# A nanobody against a phytoene/squalene synthase family protein

A tryptophan on one of the target's helices was the landmark of this site, with a lysine and a glutamate about a turn away on either side. The target was a phytoene/squalene synthase family protein from Xanthomonadaceae, and the binder was a nanobody. All structures and binding effects here were computed, and none was measured.

Target sequence: MKAAMNAPAAEDPPHQHPAQGQPAPGQPVQGQPVQEQALQDFAGKWRARWPEWSVAEVFVPRAQRGVAVAWAALQQELTDAAWGGTDALPGEAKLGWWMEELQGWRQGRRRHPLGLALQRQDAPWAALAASLPGLRDSRERPGDRGEAFDGLLPLAQACAAIDVSLFDPVPGQLPETAVPAIQSSLLEARLVLQGDAAVPLSVVARAMARPGEGAAVEWSRELLAQWPERFGATVPRRLWTALAHTRLQRGDAARPLSPWTALLAAWRGARN

Starting nanobody: EVQLVESGGGLVQAGGSLRLSCVASGIIFDDNYLAWYRQPPGNERDWVATIYGDEIIYADSVKGRFTVSRDNAKNTLYLQMNSLEPEDTATYYCWDGGWDIWGQGTLVTVSS

This is the structural model for those sequences.
């Protein structure tokens, strides 16, 4: 069972601390080890979901690995909330909660254990929060390819800016492909979570006119055709995008890559 | 140690009522994101209800019959279940969404 049913049938995070209220004198000291263990448990949940990352991670500089997993786990929490589960309401509540959490990070408030790794990073978390209403609305099946991509544009832009802030690439401007690469990998993730429901209506219509080819297969082909040559501005992003691309090429995006295939994909992403 | 402990489950006849409790230890329920889920025998875990901020939202299958409340002084989340039906038979889980912590569950069996 995936932890990422949306409002996580499976499992999610701890921490309340000064930003939510002040401890009373004499409260038991819940120290750093409890908070750090909660972060590790959350990161472990993500790593268990994506076993191929253990292979790809060797290409991430050691100092960046913790932040890279925390950032990836946050993105999954958001996309699972938007696209997971059979009921929309718990996911909408979770996205609302994350909007408040991300806004609070600027103000020194933190409730989620991922904030132990992410809050103090100088990244545009408020821009991520601002993108969540569009992500929420994207749960509705898109009408065509353009709508599928455009609906995720604000989220992809925020993610691109956060990537740069976290992983310190060469100072300067984002490559033109950075946002499209994120859009492509987000749409692959959506296909994994929602299956046929992720496929735009126009693609479903074409697949019905041509018996023997599934709508999801046709949509996968279109995503691959639109996939940018550059997979992102930062190493962790390029690795993730390469894994997503390879899963989609295989034609079974829901199934994890073998260790060998993951290594080749990650190597391609690292050099990309 | 951070724990959520559910209680109040048991056997009840259709049409009856139960009140479930979820007591937190090691944390304070102060993140304004708490939920109840249930897992019917042999099935996936289903969402029941969520407290989010000052709002409480319910799954369609339980609206009007179930009520969520909390008692901050006791660090406890409640689920009042009325007009129970055999379809409500499940293990009920408390969840803190801010901490991503689940309780161990309490079984509710509704006989016809």
């Amino acid at each position: 069972m995936k932890a990422a049913m949306n409002a996580p049938a499976a499992e999610d995070p701890p921490h309340q601390h000064p930003a939510q209220g002040q401890p009373a004198p004499g409260q038991p000291v819940q120290g750093q080890p409890v908070q750090e263990q909660a972060l590790q448990d959350f990161a472990g949940k993500w790593r268990a979901r994506w076993p191929e990352w253990s292979v790809a991670e060797v290409f991430v500089p050691r100092a960046q690995r913790g932040v890279a997993v925390a950032w990836a786990a946050l993105q999954q929490e958001l996309t699972d909330a938007a696209w997971g589960g059979t009921d929309a309401l718990p996911g909408e509540a979770k996205l609302g909660w994350w909007m408040e959490e991300l806004q609070g990070w600027r103000q020194g408030r933190r409730r989620h254990p991922l904030g132990l790794a992410l809050q103090r990073q100088d990244a545009p978390w408020a821009a991520l929060a601002a993108s969540l209403p569009g992500l929420r609305d994207s749960r509705e099946r898109p009408g065509d390819r353009g709508e599928a991509f455009d609906g995720l544009l604000p989220l992809a832009q925020a993610c691109a800016a956060i990537d740069v802030s976290l992983f310190d690439p060469v100072p300067g401007q984002l490559p033109e492909t950075a946002v499209p690469a994120i859009q492509s990998s987000l749409l692959e993730a959506r296909l994994v979570l929602q299956g046929d429901a992720a496929v735009p209506l126009s693609v479903v219509a074409r697949a019905m006119a041509r018996p023997g080819e599934g709508a999801a297969v046709e949509w996968s082909r279109e995503l691959l055709a639109q996939w940018p040559e550059r997979f992102g501005a930062t190493v962790p992003r390029r690795l993730w995008t390469a894994l997503a691309h390879t899963r989609l090429q295989r034609g079974d995006a829901a199934r994890p890559l073998s260790p060998w295939t993951a290594l080749l994909a990650a190597w391609r992403g690292a050099r990309n | 140690e951070v724990q959520l402990v559910e209680s109040g489950g048991g056997l009840v006849q259709a049409g009856g009522s139960l009140r479930l409790s979820c007591v937190a230890s090691g944390i304070i329920f102060d993140d304004n994101y708490l939920a109840w889920y249930r897992q019917p025998p042999g099935n996936e875990r289903d969402w029941v209800a969520t407290i989010y901020g000052d709002e409480i939202i319910y799954a369609d299958s339980v609206k009007g019959r179930f009520t969520v409340s909390r008692d901050n002084a006791k660090n406890t989340l409640y689920l009042q279940m009325n007009s129970l039906e055999p379809e409500d038979t499940a293990t009920y889980y408390c969840w803190d969404g801010g901490w991503d912590i689940w309780g161990q569950g309490t079984l509710v069996t509704v006989s016809s």

Numbering ran sequentially along each chain, without an antibody scheme. In the starting model, binder Y33 and Y52 flanked that tryptophan, target W97. Framework W47 rested on target D87, L89 and P90, and binder D100 formed a salt bridge with target K45. Each variant was built from and compared with the reference, the best design up to that point.

## CDR1 beside the target's tryptophan

In the D31->V variant, the predicted interaction with the target was preserved. This CDR1 aspartate had made backbone hydrogen bonds to target W97 and R111, whereas valine leaned against R111 in a shifted pose. Nonpolar contact may have offset the lost bonds. The reference stayed unchanged.

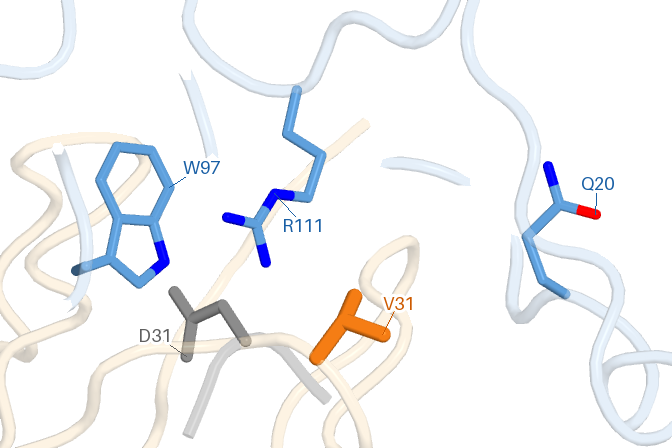
D31->V near target W97 and R111, with the old side chain gray, the new one orange and target residues blue. In every panel, a dashed line is a polar contact in that particular model; the description keeps to bonds found in a majority of the models.

## CDR3, with a position in CDR2

After W99->F in CDR3, the predicted affinity was higher. Tryptophan had lain against target P14, but the pose moved and phenylalanine settled among target Q30, A38 and P113. Binder I28 also gained contact with target P28 and Q30, and binder D31 with target R111. The smaller ring probably fitted this partly nonpolar patch better, and the variant became the reference.

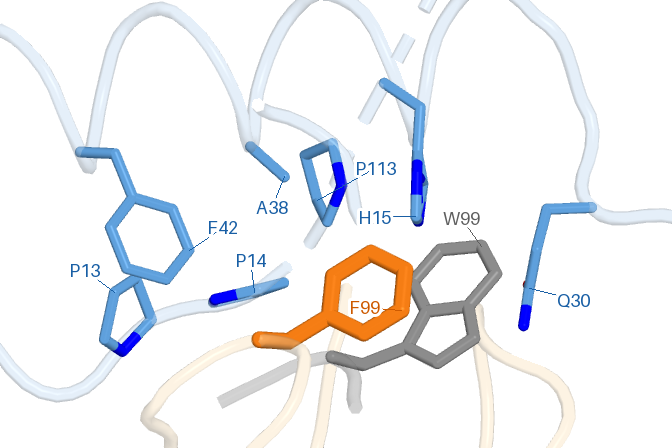
W99->F with target P14, Q30, A38 and P113.

With I57->V in CDR2 and F99->W applied together, binding was predicted to be reduced. Valine still touched target L89, as isoleucine had. Tryptophan kept target A38 and P113 and reached V34 and Q35, but it left Q30, and binder I28 lost target P28 and Q30 as the pose shifted. The bulkier ring was the likelier cause given the previous variant, though the valine was not tested alone. Neither swap was kept.

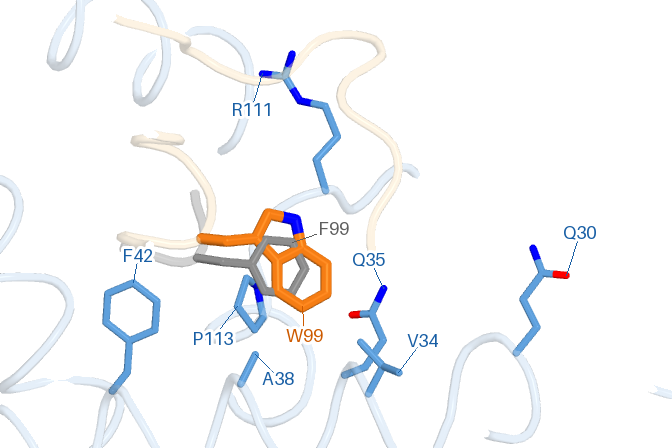
F99->W with target Q30, V34, Q35, A38 and P113.

After G98->T in CDR3, the nanobody was expected to bind far more tightly. Glycine had offered only a backbone hydrogen bond to target H112. In an adjusted pose, threonine retained that bond and nestled against target W97 and H112. Its short, branched side chain plausibly filled space that glycine had left empty beside the two rings. This became the reference.

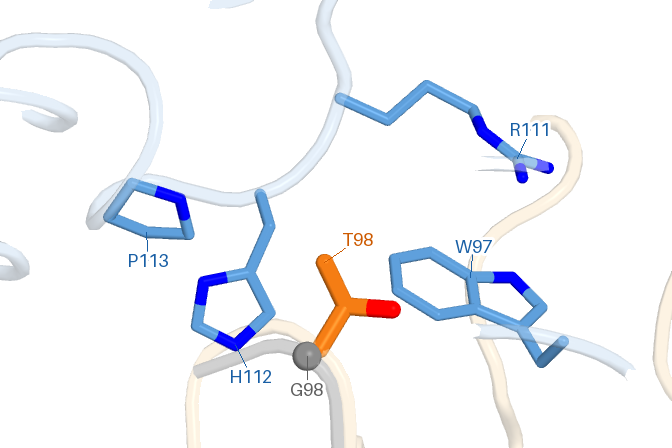
G98->T with target W97, R111, H112 and P113.

## CDR1 against the central helix

In the Y33->A variant, the modelled interaction was greatly weakened. The tyrosine had lain across target A93, K94 and W97 and hydrogen-bonded to the backbone of P90. Alanine reached only W97. The pose shifted, costing binder D31 its bond to target R111 and binder I57 its contact with target A93, while binder W102 picked up target A7. A methyl group evidently could not replace a ring and hydroxyl spanning this much helix, and Y33 was retained.

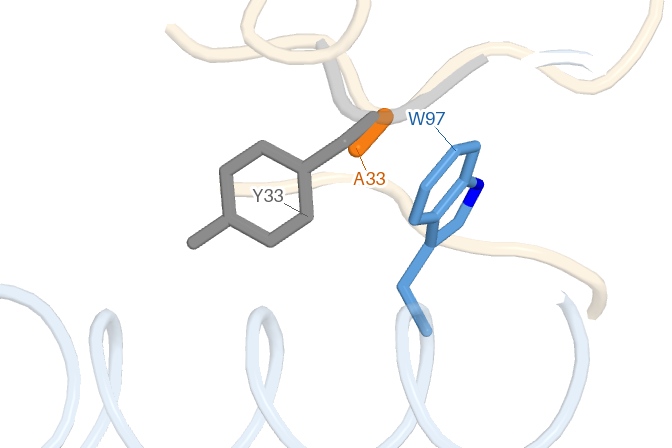
Y33->A beside target W97, with the old binder laid onto the new pose.

## The CDR3 patch and the start of CDR1

After F99->E, the computed affinity was much lower. Phenylalanine had been seated against target Q30, Q35, A38 and P113, while glutamate only grazed Q35, A38, F42 and P113 in a changed pose. A carboxylate is costly to strip of water, and these neighbors offered no positive charge in return, which may explain the loss. The swap was dropped.

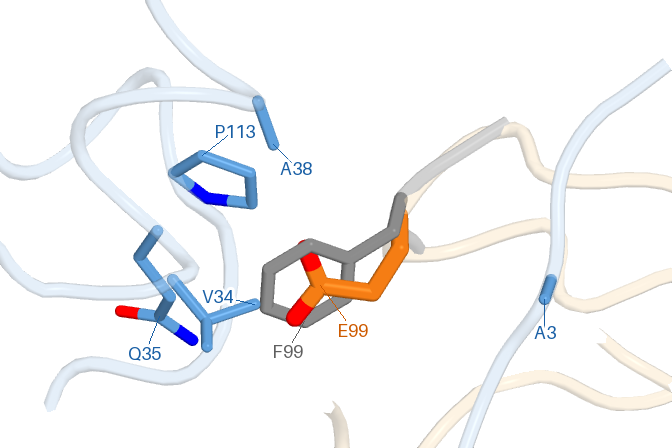
F99->E near target Q35, A38 and P113, with the old binder superimposed on the new pose.

With F99->K applied, predicted binding was also sharply reduced. The pose moved, and lysine gave up the ring's contacts for a faint touch on target F42 and R111. Since both charges fared badly, the patch seemed to favor a flat, nonpolar surface. The reference kept F99.

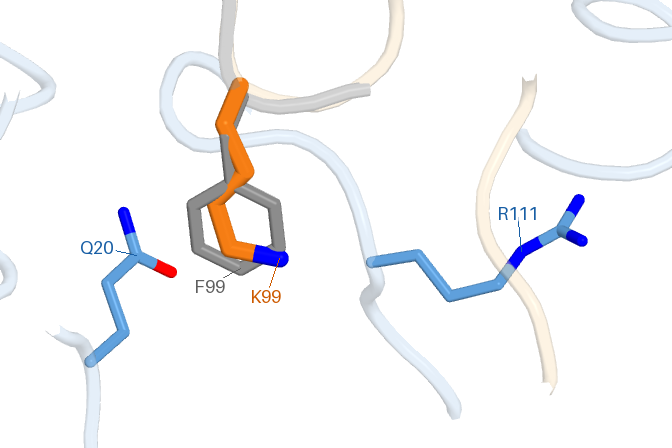
F99->K near target Q20 and R111, with the old binder placed on the new pose.

After I28->Y in CDR1 and F99->N, the nanobody likely bound far more loosely. Isoleucine had contacted target P28 and V29 and made a backbone hydrogen bond to Q30; tyrosine kept only V29. Asparagine merely brushed target Q35, A38, F42 and P113, and binder I57 left target A93 as the pose shifted. Losing the ring at binder position 99 fitted the earlier pattern, but the two effects could not be separated. Both swaps were discarded.

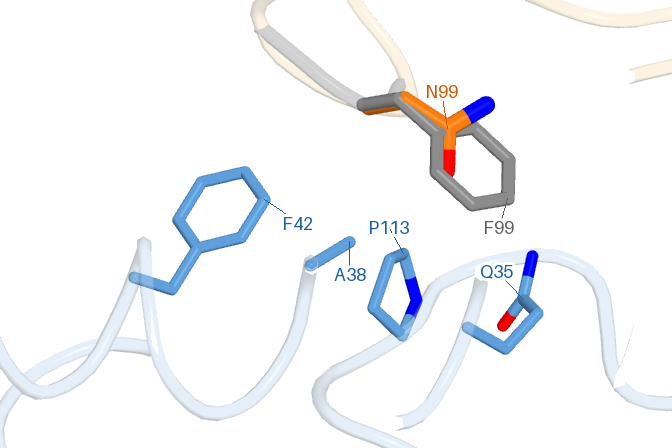
F99->N near target Q35, A38, F42 and P113, with the old binder laid onto the new pose.

## CDR1 along the target's N-terminal region

In the I28->L variant, the interaction was predicted to be preserved. Yet leucine held none of isoleucine's contacts with target P28, V29 and Q30, and binder I57 again lost target A93. The contacts did not explain the outcome, unless they had contributed little to begin with. The reference kept I28.

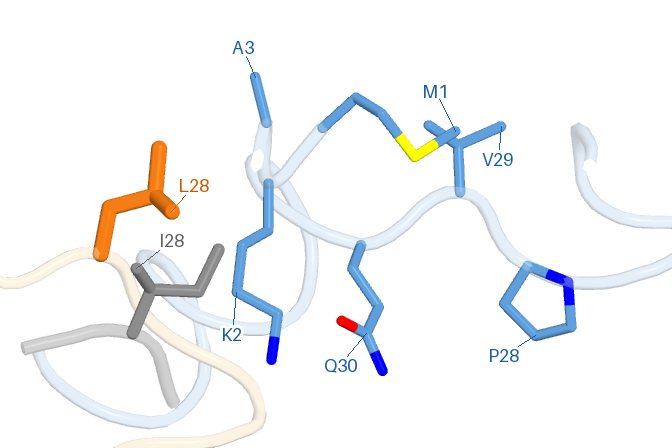
I28->L with target P28, V29 and Q30.

After G26->D and I27->G, the modelled affinity was lower. Aspartate skimmed target V34 just as glycine had, while binder position 27 lost its light contact with target Q30 and V34. Such small changes hardly accounted for the result. Moving a glycine may have altered the shape or flexibility of CDR1, and the pair was set aside.

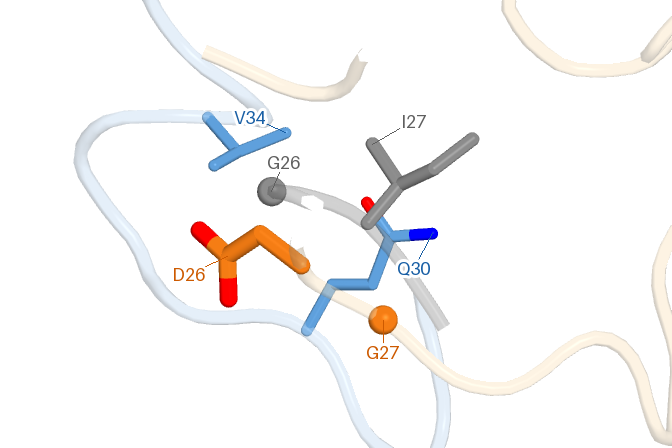
G26->D and I27->G near target Q30 and V34.

With N32->D applied, binding was presumably maintained. Asparagine had sat at the fringe of target Q30 and W97, and aspartate stayed only just in touch with W97. So little contact probably left room to tolerate a charge. The reference did not change.

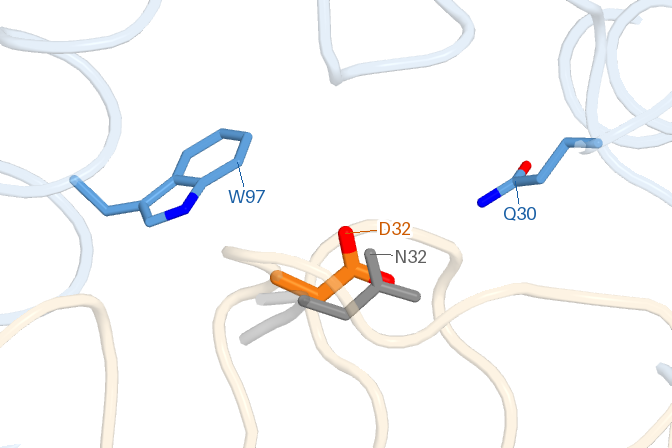
N32->D near target Q30 and W97.

## Aromatic positions across the three loops

After Y33->R and F99->S, the nanobody was predicted to bind much more loosely. No reliable pose emerged, so no new contacts could be read. The swaps removed both the ring lying on target A93, K94 and W97 and the ring beside target A38 and P113. Each position had already proved sensitive, so neither swap could be blamed alone, and neither was kept.

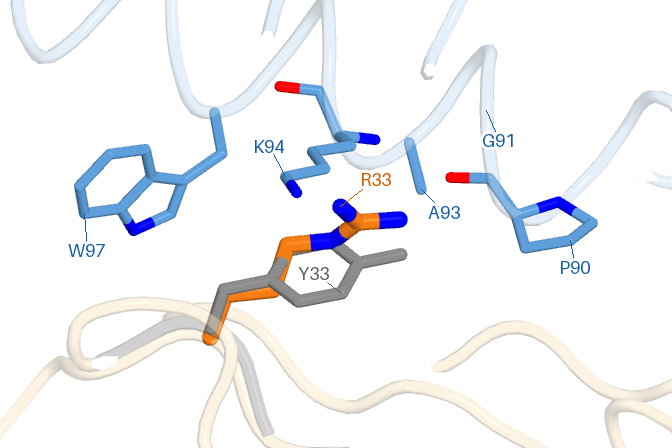
Y33->R near target P90, A93, K94 and W97, with the variant laid onto the earlier design's pose.

In the Y58->W variant, the computed interaction was about the same. Both rings made only glancing contact with target L89, and neighboring binder I57 lost target A93. This CDR2 position seemed too peripheral for a larger ring to matter, and Y58 stayed.

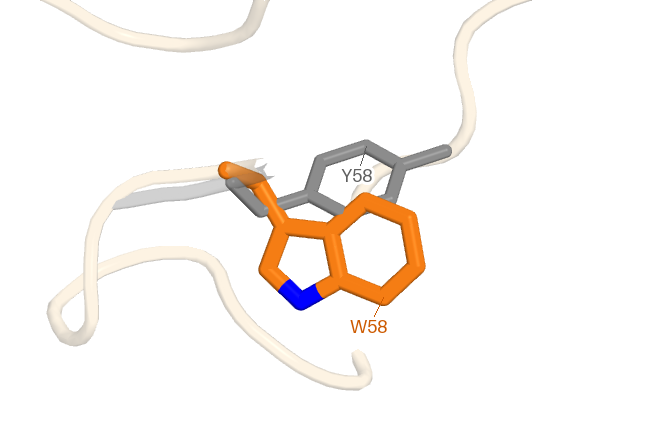
Y58->W, with the old binder laid onto the new pose and no target residue close enough to be drawn.

After E55->K in CDR2 and F99->Y, the predicted affinity was higher. Glutamate had made no lasting contact, whereas lysine formed a salt bridge with target E100. Tyrosine kept phenylalanine's place against target Q30, A38 and P113, though not Q35. The new charge pair was a plausible source of the gain, but neither swap was tested alone. Both entered the reference.

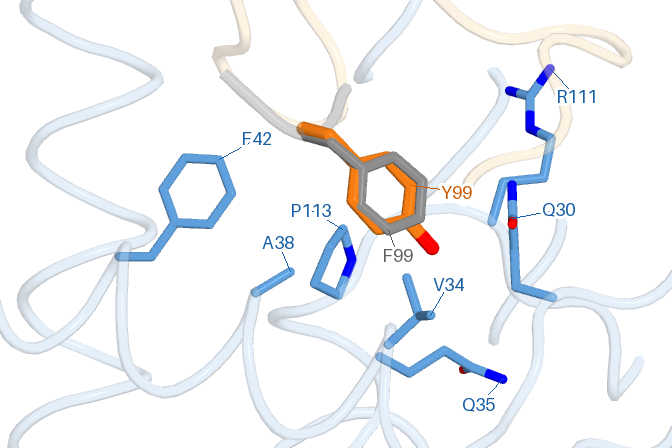
F99->Y with target Q30, Q35, A38 and P113.

## CDR3 and CDR1 around the target's tryptophan

With T98->W applied, predicted binding was greatly reduced. Threonine's contacts with target W97 and H112, including the backbone hydrogen bond, gave way to contacts with A10 and P113. In the shifted pose, binder I28 traded target P28, V29 and Q30 for Q35. The space that suited threonine was apparently too small for an indole, so T98 remained.

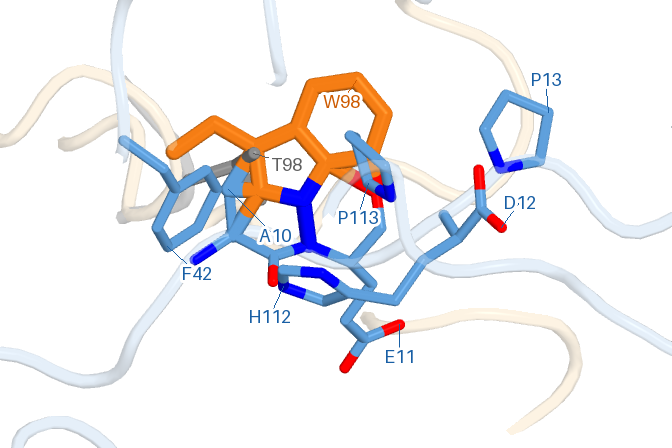
T98->W near target A10, H112 and P113, with the old binder superimposed on the new pose.

After Y33->W and G97->A, the nanobody likely bound far more loosely. The new tryptophan covered target P90, A93, K94 and W97 but lacked tyrosine's hydrogen bond to P90. In CDR3, alanine lost glycine's backbone bond to target K94 and only grazed F42, K94 and H112. The pose shifted, parting binder Y52 from target G96 and breaking binder D31's bond to target R111. Added bulk at either position could have been responsible, and the pair was dropped.

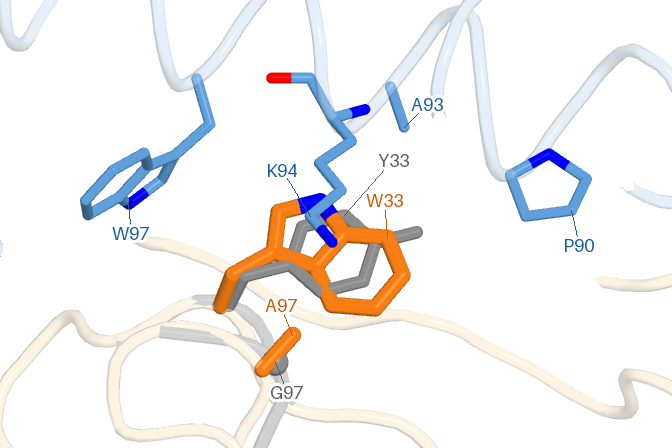
Y33->W and G97->A with target P90, A93, K94 and W97.

## The whole interface

The best design overall carried E55->K, G98->T and W99->Y, the last reached by way of phenylalanine. It was predicted to bind far better than the starting nanobody, with a confidently modelled interface.

Final nanobody: EVQLVESGGGLVQAGGSLRLSCVASGIIFDDNYLAWYRQPPGNERDWVATIYGDKIIYADSVKGRFTVSRDNAKNTLYLQMNSLEPEDTATYYCWDGTYDIWGQGTLVTVSS

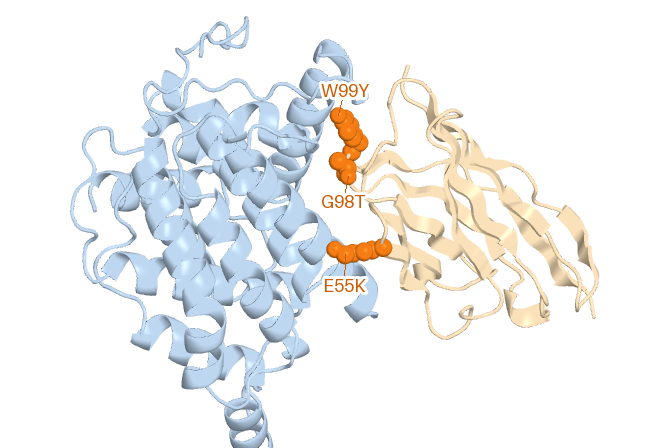
The final complex, with the target pale blue, the binder pale orange and the side chains that differ from the start as orange spheres.

The predictions favored three anchors on the binder. Y33 laid a ring along target A93, K94 and W97 and hydrogen-bonded to P90. T98 placed a compact side chain against target W97 and H112, outperforming both glycine and tryptophan. Position 99 called for a single aromatic ring, phenylalanine or tyrosine, against target Q30, A38 and P113.

Binder K55 opposite target E100 was favored too, though only tested alongside Y99. Binder W47, Y52 and the salt bridge from D100 to target K45 persisted but were never varied. Binder positions 28, 31, 32 and 58 each tolerated a swap without predicted gain.

The models argued against shrinking Y33, putting tryptophan at 98 or 99, or replacing the ring at 99 with a charge. On the weaker evidence of paired swaps, they also favored leaving binder G26, I27 and G97 alone, and avoiding arginine or tryptophan at 33 and small polar side chains at 99.